Fitting a nanobody to the sporulation initiation inhibitor Soj

An arginine on a helix of Soj, the bacterial sporulation initiation inhibitor protein, sits where two loops of our starting nanobody meet the target. Arginine offers a partner both a long stalk to lie against and a charged tip that donates hydrogen bonds. All structures and binding outcomes here are computer predictions, not measurements.

The target sequence: MGKIIAITNQKGGVGKTTTSVNLSACVAEAGRRTLIIDIDPQGNATSGLGAADFRHTVYEVLLGSIGAEQAVVDTGFDGLKLIPSGIALAGAEIELVGLDEREGLLKAALSKLRDSFDYIFVDCPPSLGLLTLNALTAADSVLVPIQCEYYALEGVGQLMNTVKLVRRKLNPNLAVEGIVLTMFDARTNLGAQVVSEVRKHFPKEAFEAVIPRNVRLSEAPSYGIPIHRYDARCNGTAAYRALAAELIGRNEGKAR

The starting nanobody: QVQLQESGGGLVQAGGSLRLSCAASGRTSSIVLMGWFRQAPGKEREFVAAVIWFNGKTYYADSVKGRFTISRDNAKNTVFLQMNSLKPEDTAVYYCAGAEIAKGLTEPERYDYWGKGTQVTVSS

Co-folded model of the target and the binder:
């Protein structure tokens, strides 16, 4: 069955959308049927994959006015499909708050779609609002990009509290997929210290793969192309391929 | 693999227009970038224009910006170059090119597939 992984952090600019786009693309590159759902009103995953001229978005899916399969579009990258974000989603949190089961709308919509994919990633907005709660309620696990900076451990603690709250109130089976350290600068002692401290305190949750600060990762979204098709040999591509392999190994290699 | 076939070249007077076409066939799903380059006699091959296949974003050399328009037809796997306000210095063999990665879109060595070229001659 397809695994639903929410990609979230309440702090903007930590590599959330970069990870959503490039991890999903590299999982697809590794031969897995992969869906990415852009539930962020900013639509950066949608534009980062070059999606245009789509008729339906995640907003109509949340409203229940269409089946989720009707919003699925091809990205043009083998194995990777997208449910795009759109302009209408910008006001959705206000419009959805009055609905029954308002945190469970995405979960209900994806129930049929899970059989069509091996992995489903949800790119969440950088807030703990109704859209993020929909993603966390639908998800089997959460993957959290954390920038390599002074406050990284505090950010992980905040994540764990959010997971506890959602687990108690909305999704008792929600697990932590892992923590991905991003924007690593090997030229600073701070970066290495942050990696060491996060691994020390969260040895099971921290991914071995670390995402470097990389100019190519910053450039690729303007082309609407994932990193591995933008620059196959850059450090960003190597890192996201390593992260994808580690994710697949964690989820598929346990069958001993 | 991918084959590229240009058409539409010819002789035109200065100020005139031509439309070049490039039809792609074969394993075209591997292409993320299509471009046009040109080579005048005695000069190096130079970038003219490019389009990102899936989203239609376009890029132009400064020398042709505002006069040339690159476009695509996804259904026919075809890229076009509309050349307006042609000048004698636009005289060259025009090559269609395709790439599996987008980095370095102005650099001919980054393109994986090339057409045979079509001659454009602009007379005064």
């Amino acid at each position: 069955m397809g695994k639903i992984i929410a990609i979230t952090n309440q702090k903007g600019g930590v590599g959330k959308t970069t990870t959503s786009v490039n991890l999903s693309a590299c999982v697809a590159e590794a031969g897995r049927r992969t869906l990415i759902i852009d539930i962020d009103p900013q639509g950066n995953a949608t534009s980062g994959l070059g999606a245009a001229d789509f008729r339906h978005t995640v907003y109509e899916v949340l409203l229940g006015s269409i089946g989720a399969e009707q919003a699925v579009v091809d990205t043009g990258f083998d194995g990777l499909k997208l449910i795009p974000s759109g302009i209408a989603l910008a006001g959705a949190e206000i419009e959805l708050v009055g609905l029954d089961e308002r945190e469970g709308l995405l979960k209900a919509a994806l129930s049929k779609l899970r059989d069509s994919f091996d992995y489903i990633f949800v790119d969440c907005p950088p807030s703990l609002g109704l859209l993020t709660l929909n993603a966390l309620t639908a998800a089997d696990s959460v993957l959290v990009p954390i920038q390599c900076e002074y406050y990284a451990l505090e950010g992980v603690g905040q994540l764990m509290n959010t997971v506890k709250l959602v687990r108690r109130k909305l999704n008792p089976n929600l697990a932590v997929e892992g923590i991905v350290l991003t924007m690593f600068d090997a030229r600073t002692n701070l970066g290495a210290q942050v990696v060491s401290e996060v691994r020390k305190h969260f040895p099971k949750e921290a991914f071995e793969a670390v995402i470097p600060r990389n100019v190519r990762l910053s450039e690729a979204p303007s082309y609407g192309i994932p990193i591995h098709r933008y620059d196959a040999r850059c450090n960003g591509t190597a890192a996201y391929r390593a992260l994808a392999a580690e994710l697949i190994g964690r989820n598929e290699g346990k069958a001993r | 693999q991918v084959q590229l076939q240009e058409s539409g070249g010819g002789l035109v007077q200065a100020g005139g227009s031509l439309r070049l076409s490039c039809a792609a066939s074969g394993r075209t799903s591997s292409i993320v970038l299509m471009g046009w380059f040109r080579q005048a006699p005695g000069k190096e091959r130079e970038f003219v224009a490019a389009v990102i296949w899936f989203n239609g974003k376009t890029y132009y050399a400064d020398s042709v910006k505002g006069r040339f328009t690159i476009s695509r037809d996804n259904a026919k796997n075809t890229v076009f170059l509309q050349m307006n306000s042609l000048k004698p210095e636009d005289t060259a063999v025009y090559y269609c090119a395709g790439a599996e990665i987008a980095k370095g879109l102005t650099e001919p060595e980054r393109y994986d597939y090339w057409g045979k070229g079509t001659q454009v001659t602009v007379s005064s």

Numbering runs sequentially along each chain and follows no antibody scheme. The arginine is Soj's Arg229, and Tyr223 and Tyr230 are also in helices, while Gly50, Gly76, Phe77, Gly224, Ile225, Asp231 and Ala232 lie in target loops. The nanobody's binding loops CDR1 and CDR3 converge on Arg229, and CDR2 covers the region from Tyr223 to Phe77. Each step makes one edit to the template, meaning the best nanobody so far.

Step 1 is Val32Thr in CDR1, which is expected to help binding a great deal. Valine rests against the target's Ile225 and Arg229, whereas threonine, similar in shape but bearing a hydroxyl, hydrogen bonds to Arg229. The binder's Ser29 and Ile31 also gain backbone bonds to that arginine, and its Asn55 gains a bond to the backbone of Soj's Gly224, though its Ile52 leaves Ile225. A small polar residue here plausibly helps the loop settle around the arginine. This variant becomes the template.

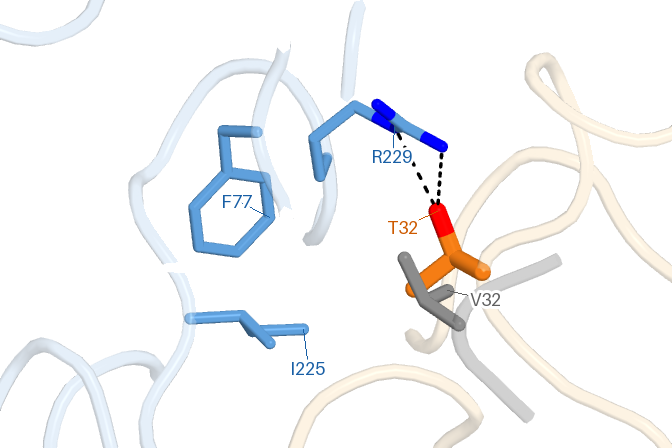
Val32Thr, with the old side chain in gray, the new one in orange, and the target's Phe77, Ile225 and Arg229 in blue. Here and below, any dashes link polar atoms that lie close in one sampled model; only those that persist from model to model count as bonds in the text.

In step 2, Ser30Thr in CDR1 is expected to make little difference. Serine bonds to the target's Arg229 through its backbone, while threonine only grazes the arginine. That particular bond seems dispensable, and the template keeps serine.

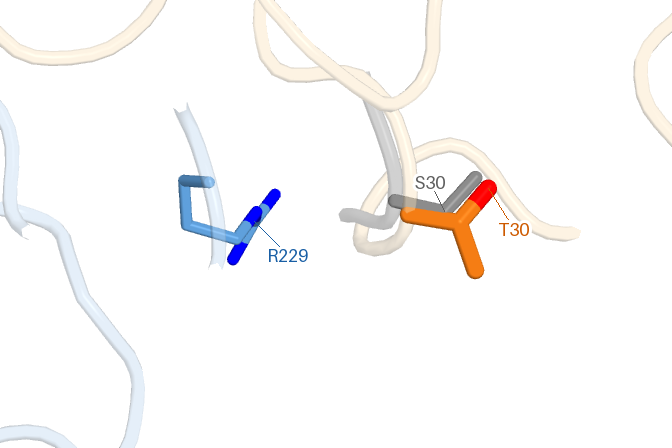
Ser30Thr beside the target's Arg229.

Step 3 tries Ile101Tyr in CDR3, and predicted binding stays about level. Isoleucine lies against Soj's Arg229 and Tyr230. The new tyrosine keeps Arg229 and trades Tyr230 for Ala232, while the binder's Ser29 loses its bond to the arginine. The larger side chain appears to rearrange contacts without a net gain, so it is not kept.

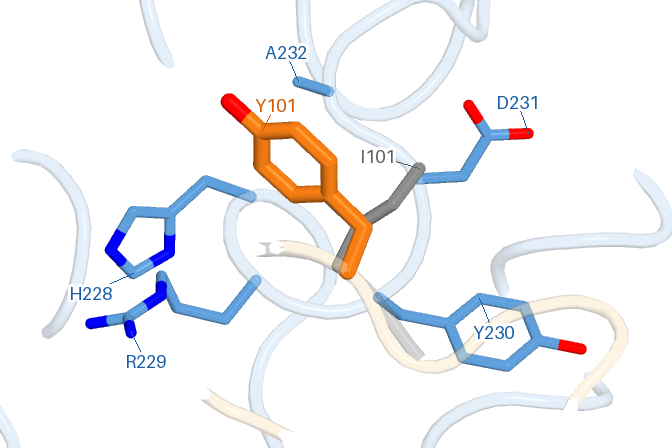
Ile101Tyr with the target stretch from His228 to Ala232.

Leu105Phe, the CDR3 edit of step 4, is expected neither to help nor to hurt. Both hydrophobic side chains lean on the target's Tyr223, and an added contact between the binder's Ala102 and Soj's Tyr230 brings no evident benefit. Leucine stays.

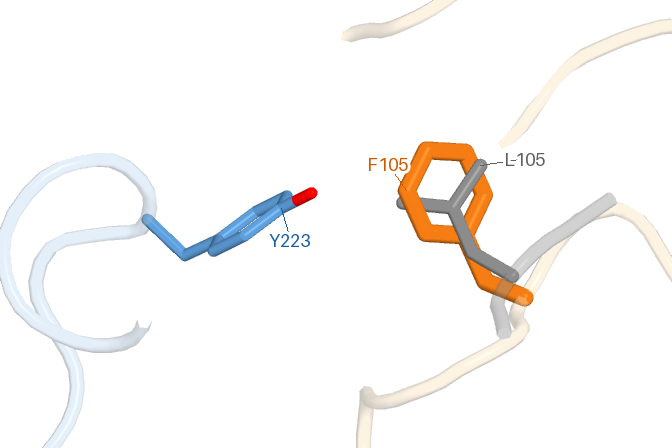
Leu105Phe next to the target's Tyr223.

Step 5 makes Ser29Gln in CDR1, with no real change expected. Either residue hydrogen bonds to Soj's Arg229 through its main chain, which probably explains why a longer side chain matters so little. The template is unchanged.

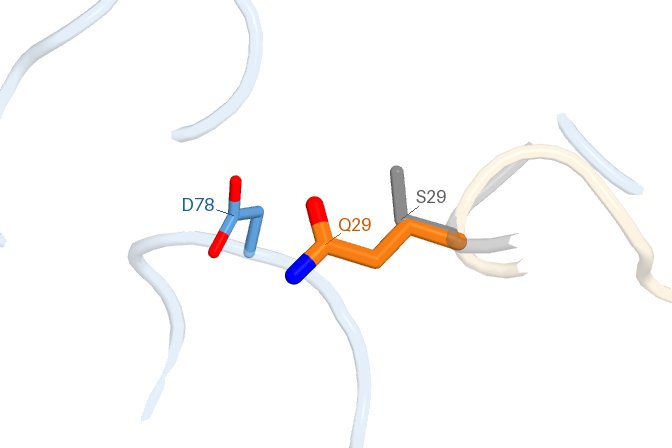
Ser29Gln shown with the target's Asp78.

In step 6, Lys103Gly in CDR3 is expected to hurt badly. Lysine lies along the target's Arg216, Tyr230 and Asp231, pairs its backbone with that of Tyr230, and forms a salt bridge to Asp231, despite the nearby positive charge of Arg216. With glycine, the nanobody cannot be placed reliably on Soj, so there are no new contacts to interpret. Removing the long side chain and loosening the backbone may both contribute. Lysine is retained.

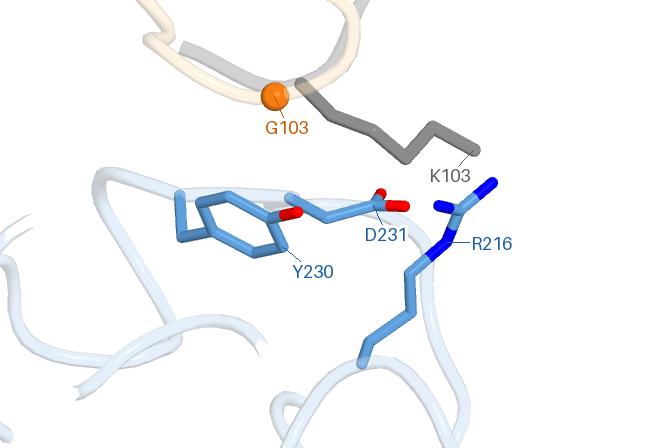
Lys103Gly among the target's Arg216, Tyr230 and Asp231.

Step 7, Tyr59Phe in CDR2, leaves the prediction much as it was. The ring meets Soj's Tyr223 with or without its hydroxyl, suggesting that the hydroxyl adds little. The template keeps tyrosine.

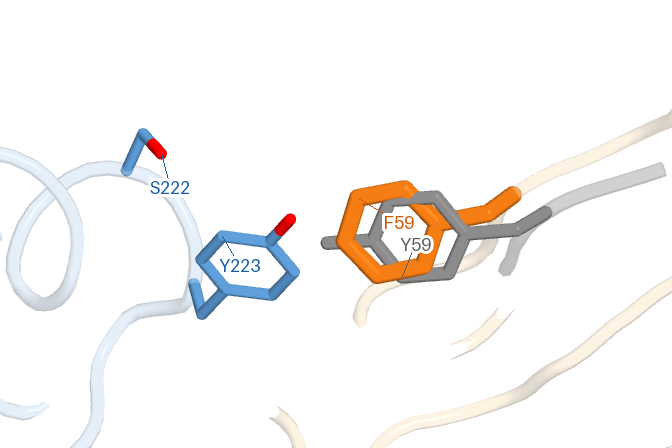
Tyr59Phe with the target's Ser222 and Tyr223.

Step 8 returns to CDR1 with Ser30Leu, which is expected to be neutral. Like threonine before it, leucine gives up the backbone bond to Soj's Arg229 and makes only glancing contact. This position seems tolerant of quite different side chains, and serine stays.

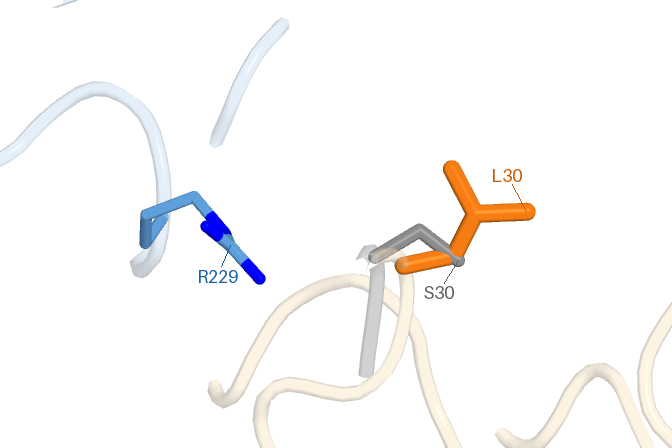
Ser30Leu beside the target's Arg229.

The edit in step 9 is Ala102Asn in CDR3, and it is expected to hurt severely. Alanine sits close enough to the target's Arg229 for their backbones to hydrogen bond. The asparagine variant yields no trustworthy bound arrangement, so the cause is uncertain, but a space that suits a methyl group may be too tight for a larger, polar amide. Alanine remains.

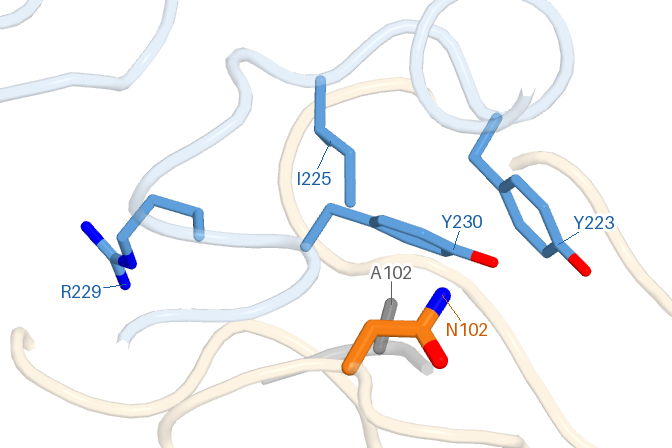
Ala102Asn, overlaid on the template's pose, with the target's Tyr223, Ile225, Arg229 and Tyr230.

Step 10 tries Ile101Asn in CDR3, which is expected to help. Where isoleucine touches Soj's Arg229 and Tyr230, asparagine lies along Tyr230, Asp231 and Ala232 and hydrogen bonds to the Ala232 backbone. Tyrosine at this position also reaches Ala232, but without that bond and without benefit, so the amide's pairing with the loop backbone is the likely advantage. Asn101 joins Thr32 in the template.

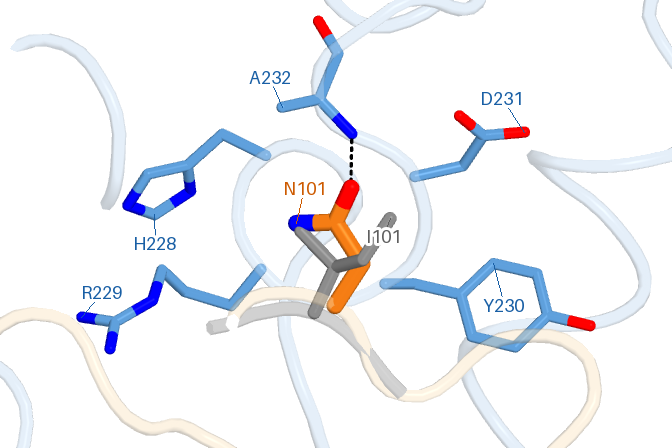
Ile101Asn with the target stretch from His228 to Ala232.

In step 11, the CDR2 edit Phe54Gln is expected to help binding. Phenylalanine contacts the target's Gly76, Phe77 and Arg229, while glutamine keeps only Gly76 and Phe77. Elsewhere, the binder's Lys103 loses its salt bridge to Soj's Asp231. These losses do not explain the improvement, although they suggest that Lys103 is valuable for more than its charge. Gln54 is carried forward.

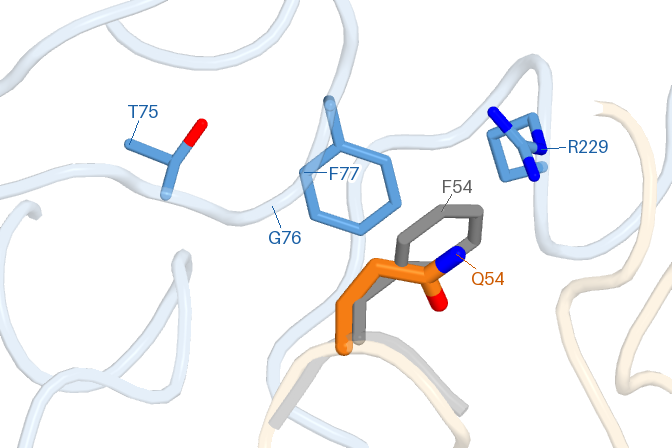
Phe54Gln with the target's Thr75, Gly76, Phe77 and Arg229.

Step 12 makes Ile52Tyr in CDR2, an edit expected to hurt a great deal. In the current template, isoleucine rests on Soj's Tyr223. Tyrosine touches both Tyr223 and Ile225, and the binder's Ala102 gains contact with the target's Tyr230. However, the binder's Lys57 and Leu105 come away from Tyr223, and its Asn55 loses the bond to the target's Gly224. The bulky ring seems to win its own contacts by displacing its neighbours, and isoleucine is kept.

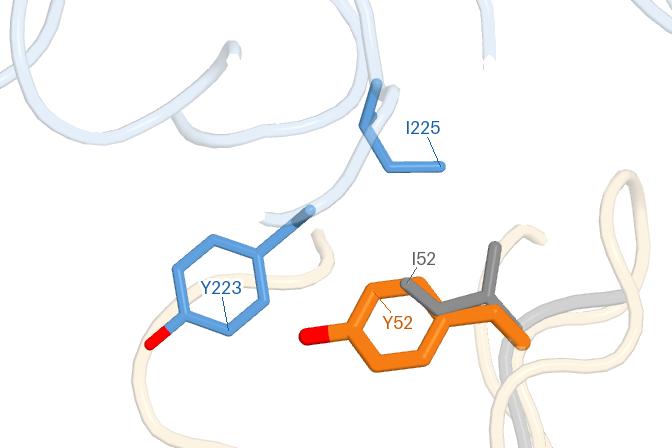
Ile52Tyr with the target's Tyr223 and Ile225.

Step 13 repeats Leu105Phe on the updated template, and again no appreciable change is expected. Phenylalanine simply takes over leucine's contact with Soj's Tyr223. Either hydrophobic residue appears adequate in both backgrounds, and leucine stays.

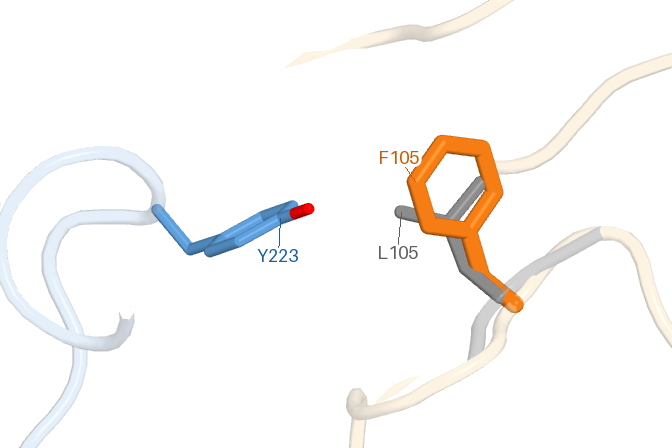
Leu105Phe and the target's Tyr223.

Thr32Ser, in CDR1, is step 14, and it is expected to leave binding about the same. Serine preserves the hydrogen bond to the target's Arg229 but lacks threonine's contact with Ile225. The binder's Ala102 now touches Soj's Ile225 and Tyr230, while its Ile52 parts from Soj's Tyr223. Since serine matches threonine and valine falls well short, the hydroxyl probably matters more than the methyl group. The template keeps threonine.

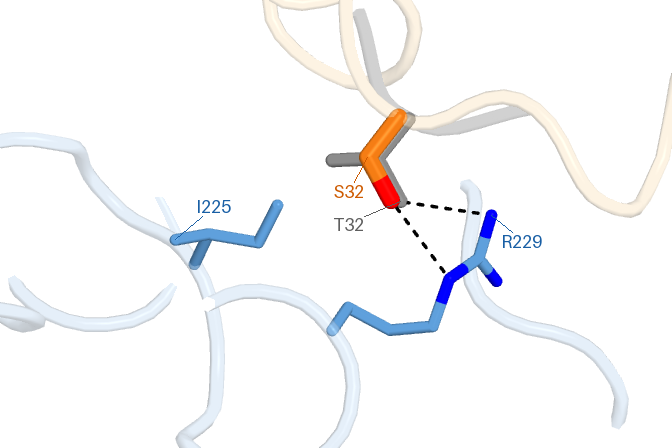
Thr32Ser with the target's Ile225 and Arg229.

Step 15 tries Lys57His in CDR2, with little effect predicted. Lysine bonds to the backbone of Soj's Ser222 and lies against Tyr223, whereas histidine bonds to the backbone of Tyr223. One backbone partner apparently substitutes for another, and the edit is not adopted.

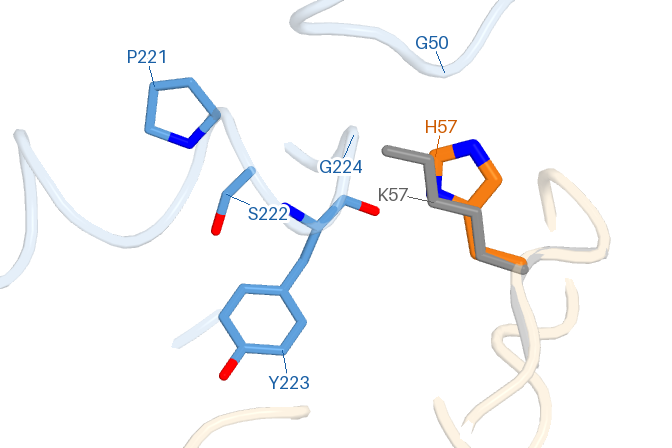
Lys57His with the target's Gly50 and the stretch from Pro221 to Gly224.

In step 16, Asn55Phe in CDR2 is expected to hurt. Asparagine touches the target's Gly50 and hydrogen bonds to the backbones of Tyr223 and Gly224. Phenylalanine spreads over Gly50, Phe77, Gly224 and Ile225, but its ring cannot make those bonds. The binder's Lys57 also leaves Tyr223, although its Ala102 gains contact with Soj's Tyr230 and its Lys103 regains the salt bridge to Asp231. Broader packing seems a poor exchange for satisfying these backbone groups, so asparagine stays.

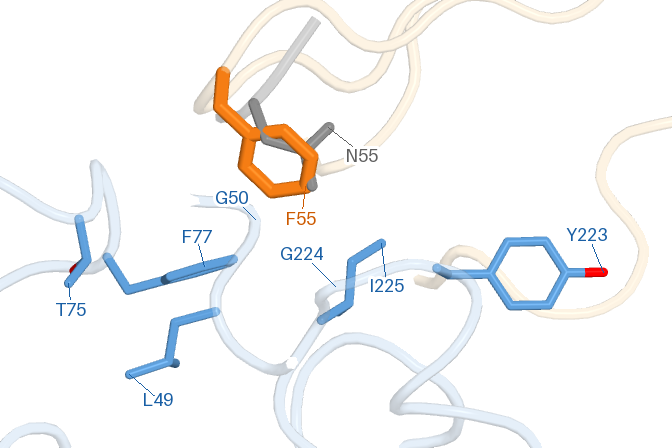
Asn55Phe with target residues including Gly50, Phe77, Tyr223, Gly224 and Ile225.

The best design overall carries Val32Thr, Ile101Asn and Phe54Gln. It is predicted to bind far better than the starting nanobody, and its interface is modelled with confidence.

The final sequence: QVQLQESGGGLVQAGGSLRLSCAASGRTSSITLMGWFRQAPGKEREFVAAVIWQNGKTYYADSVKGRFTISRDNAKNTVFLQMNSLKPEDTAVYYCAGAENAKGLTEPERYDYWGKGTQVTVSS

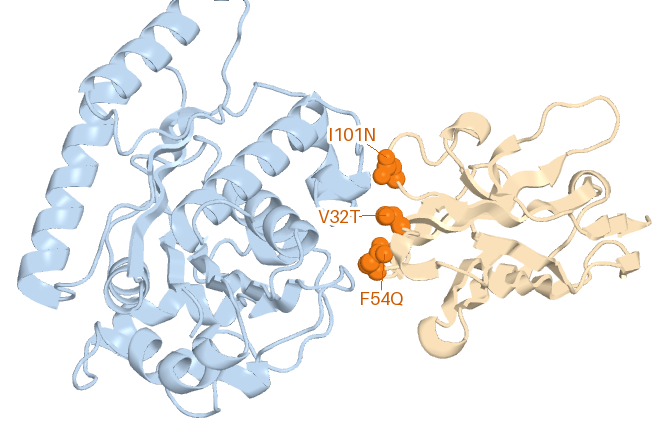
The whole final complex, with Soj in pale blue, the nanobody in pale orange, and the side chains that differ from the start as orange spheres.

The predictions favor a binder that surrounds Soj's Arg229 with hydrogen bond partners. In this nanobody, that means the backbone of CDR1 together with a small hydroxyl side chain, threonine or serine, at position 32. The side chains at binder positions 29 and 30 appear freer to vary. In CDR3, they favor asparagine at 101 to bond with the backbone of the target's Ala232, a small alanine at 102 where the main chains meet, and a long lysine at 103 lying across the target's Tyr230 and Asp231.

Around Soj's Tyr223, the predictions favor isoleucine at binder position 52 and accept tyrosine or phenylalanine at 59 and leucine or phenylalanine at 105. The nearby target backbone suits polar partners, namely asparagine at binder position 55 and lysine or histidine at 57. Glutamine is preferred to phenylalanine at 54, for reasons the contacts leave open. The changes to avoid are enlarging Ala102, crowding position 52 with a ring, stripping the side chain from Lys103, and trading the hydrogen bonds of Asn55 for hydrophobic bulk.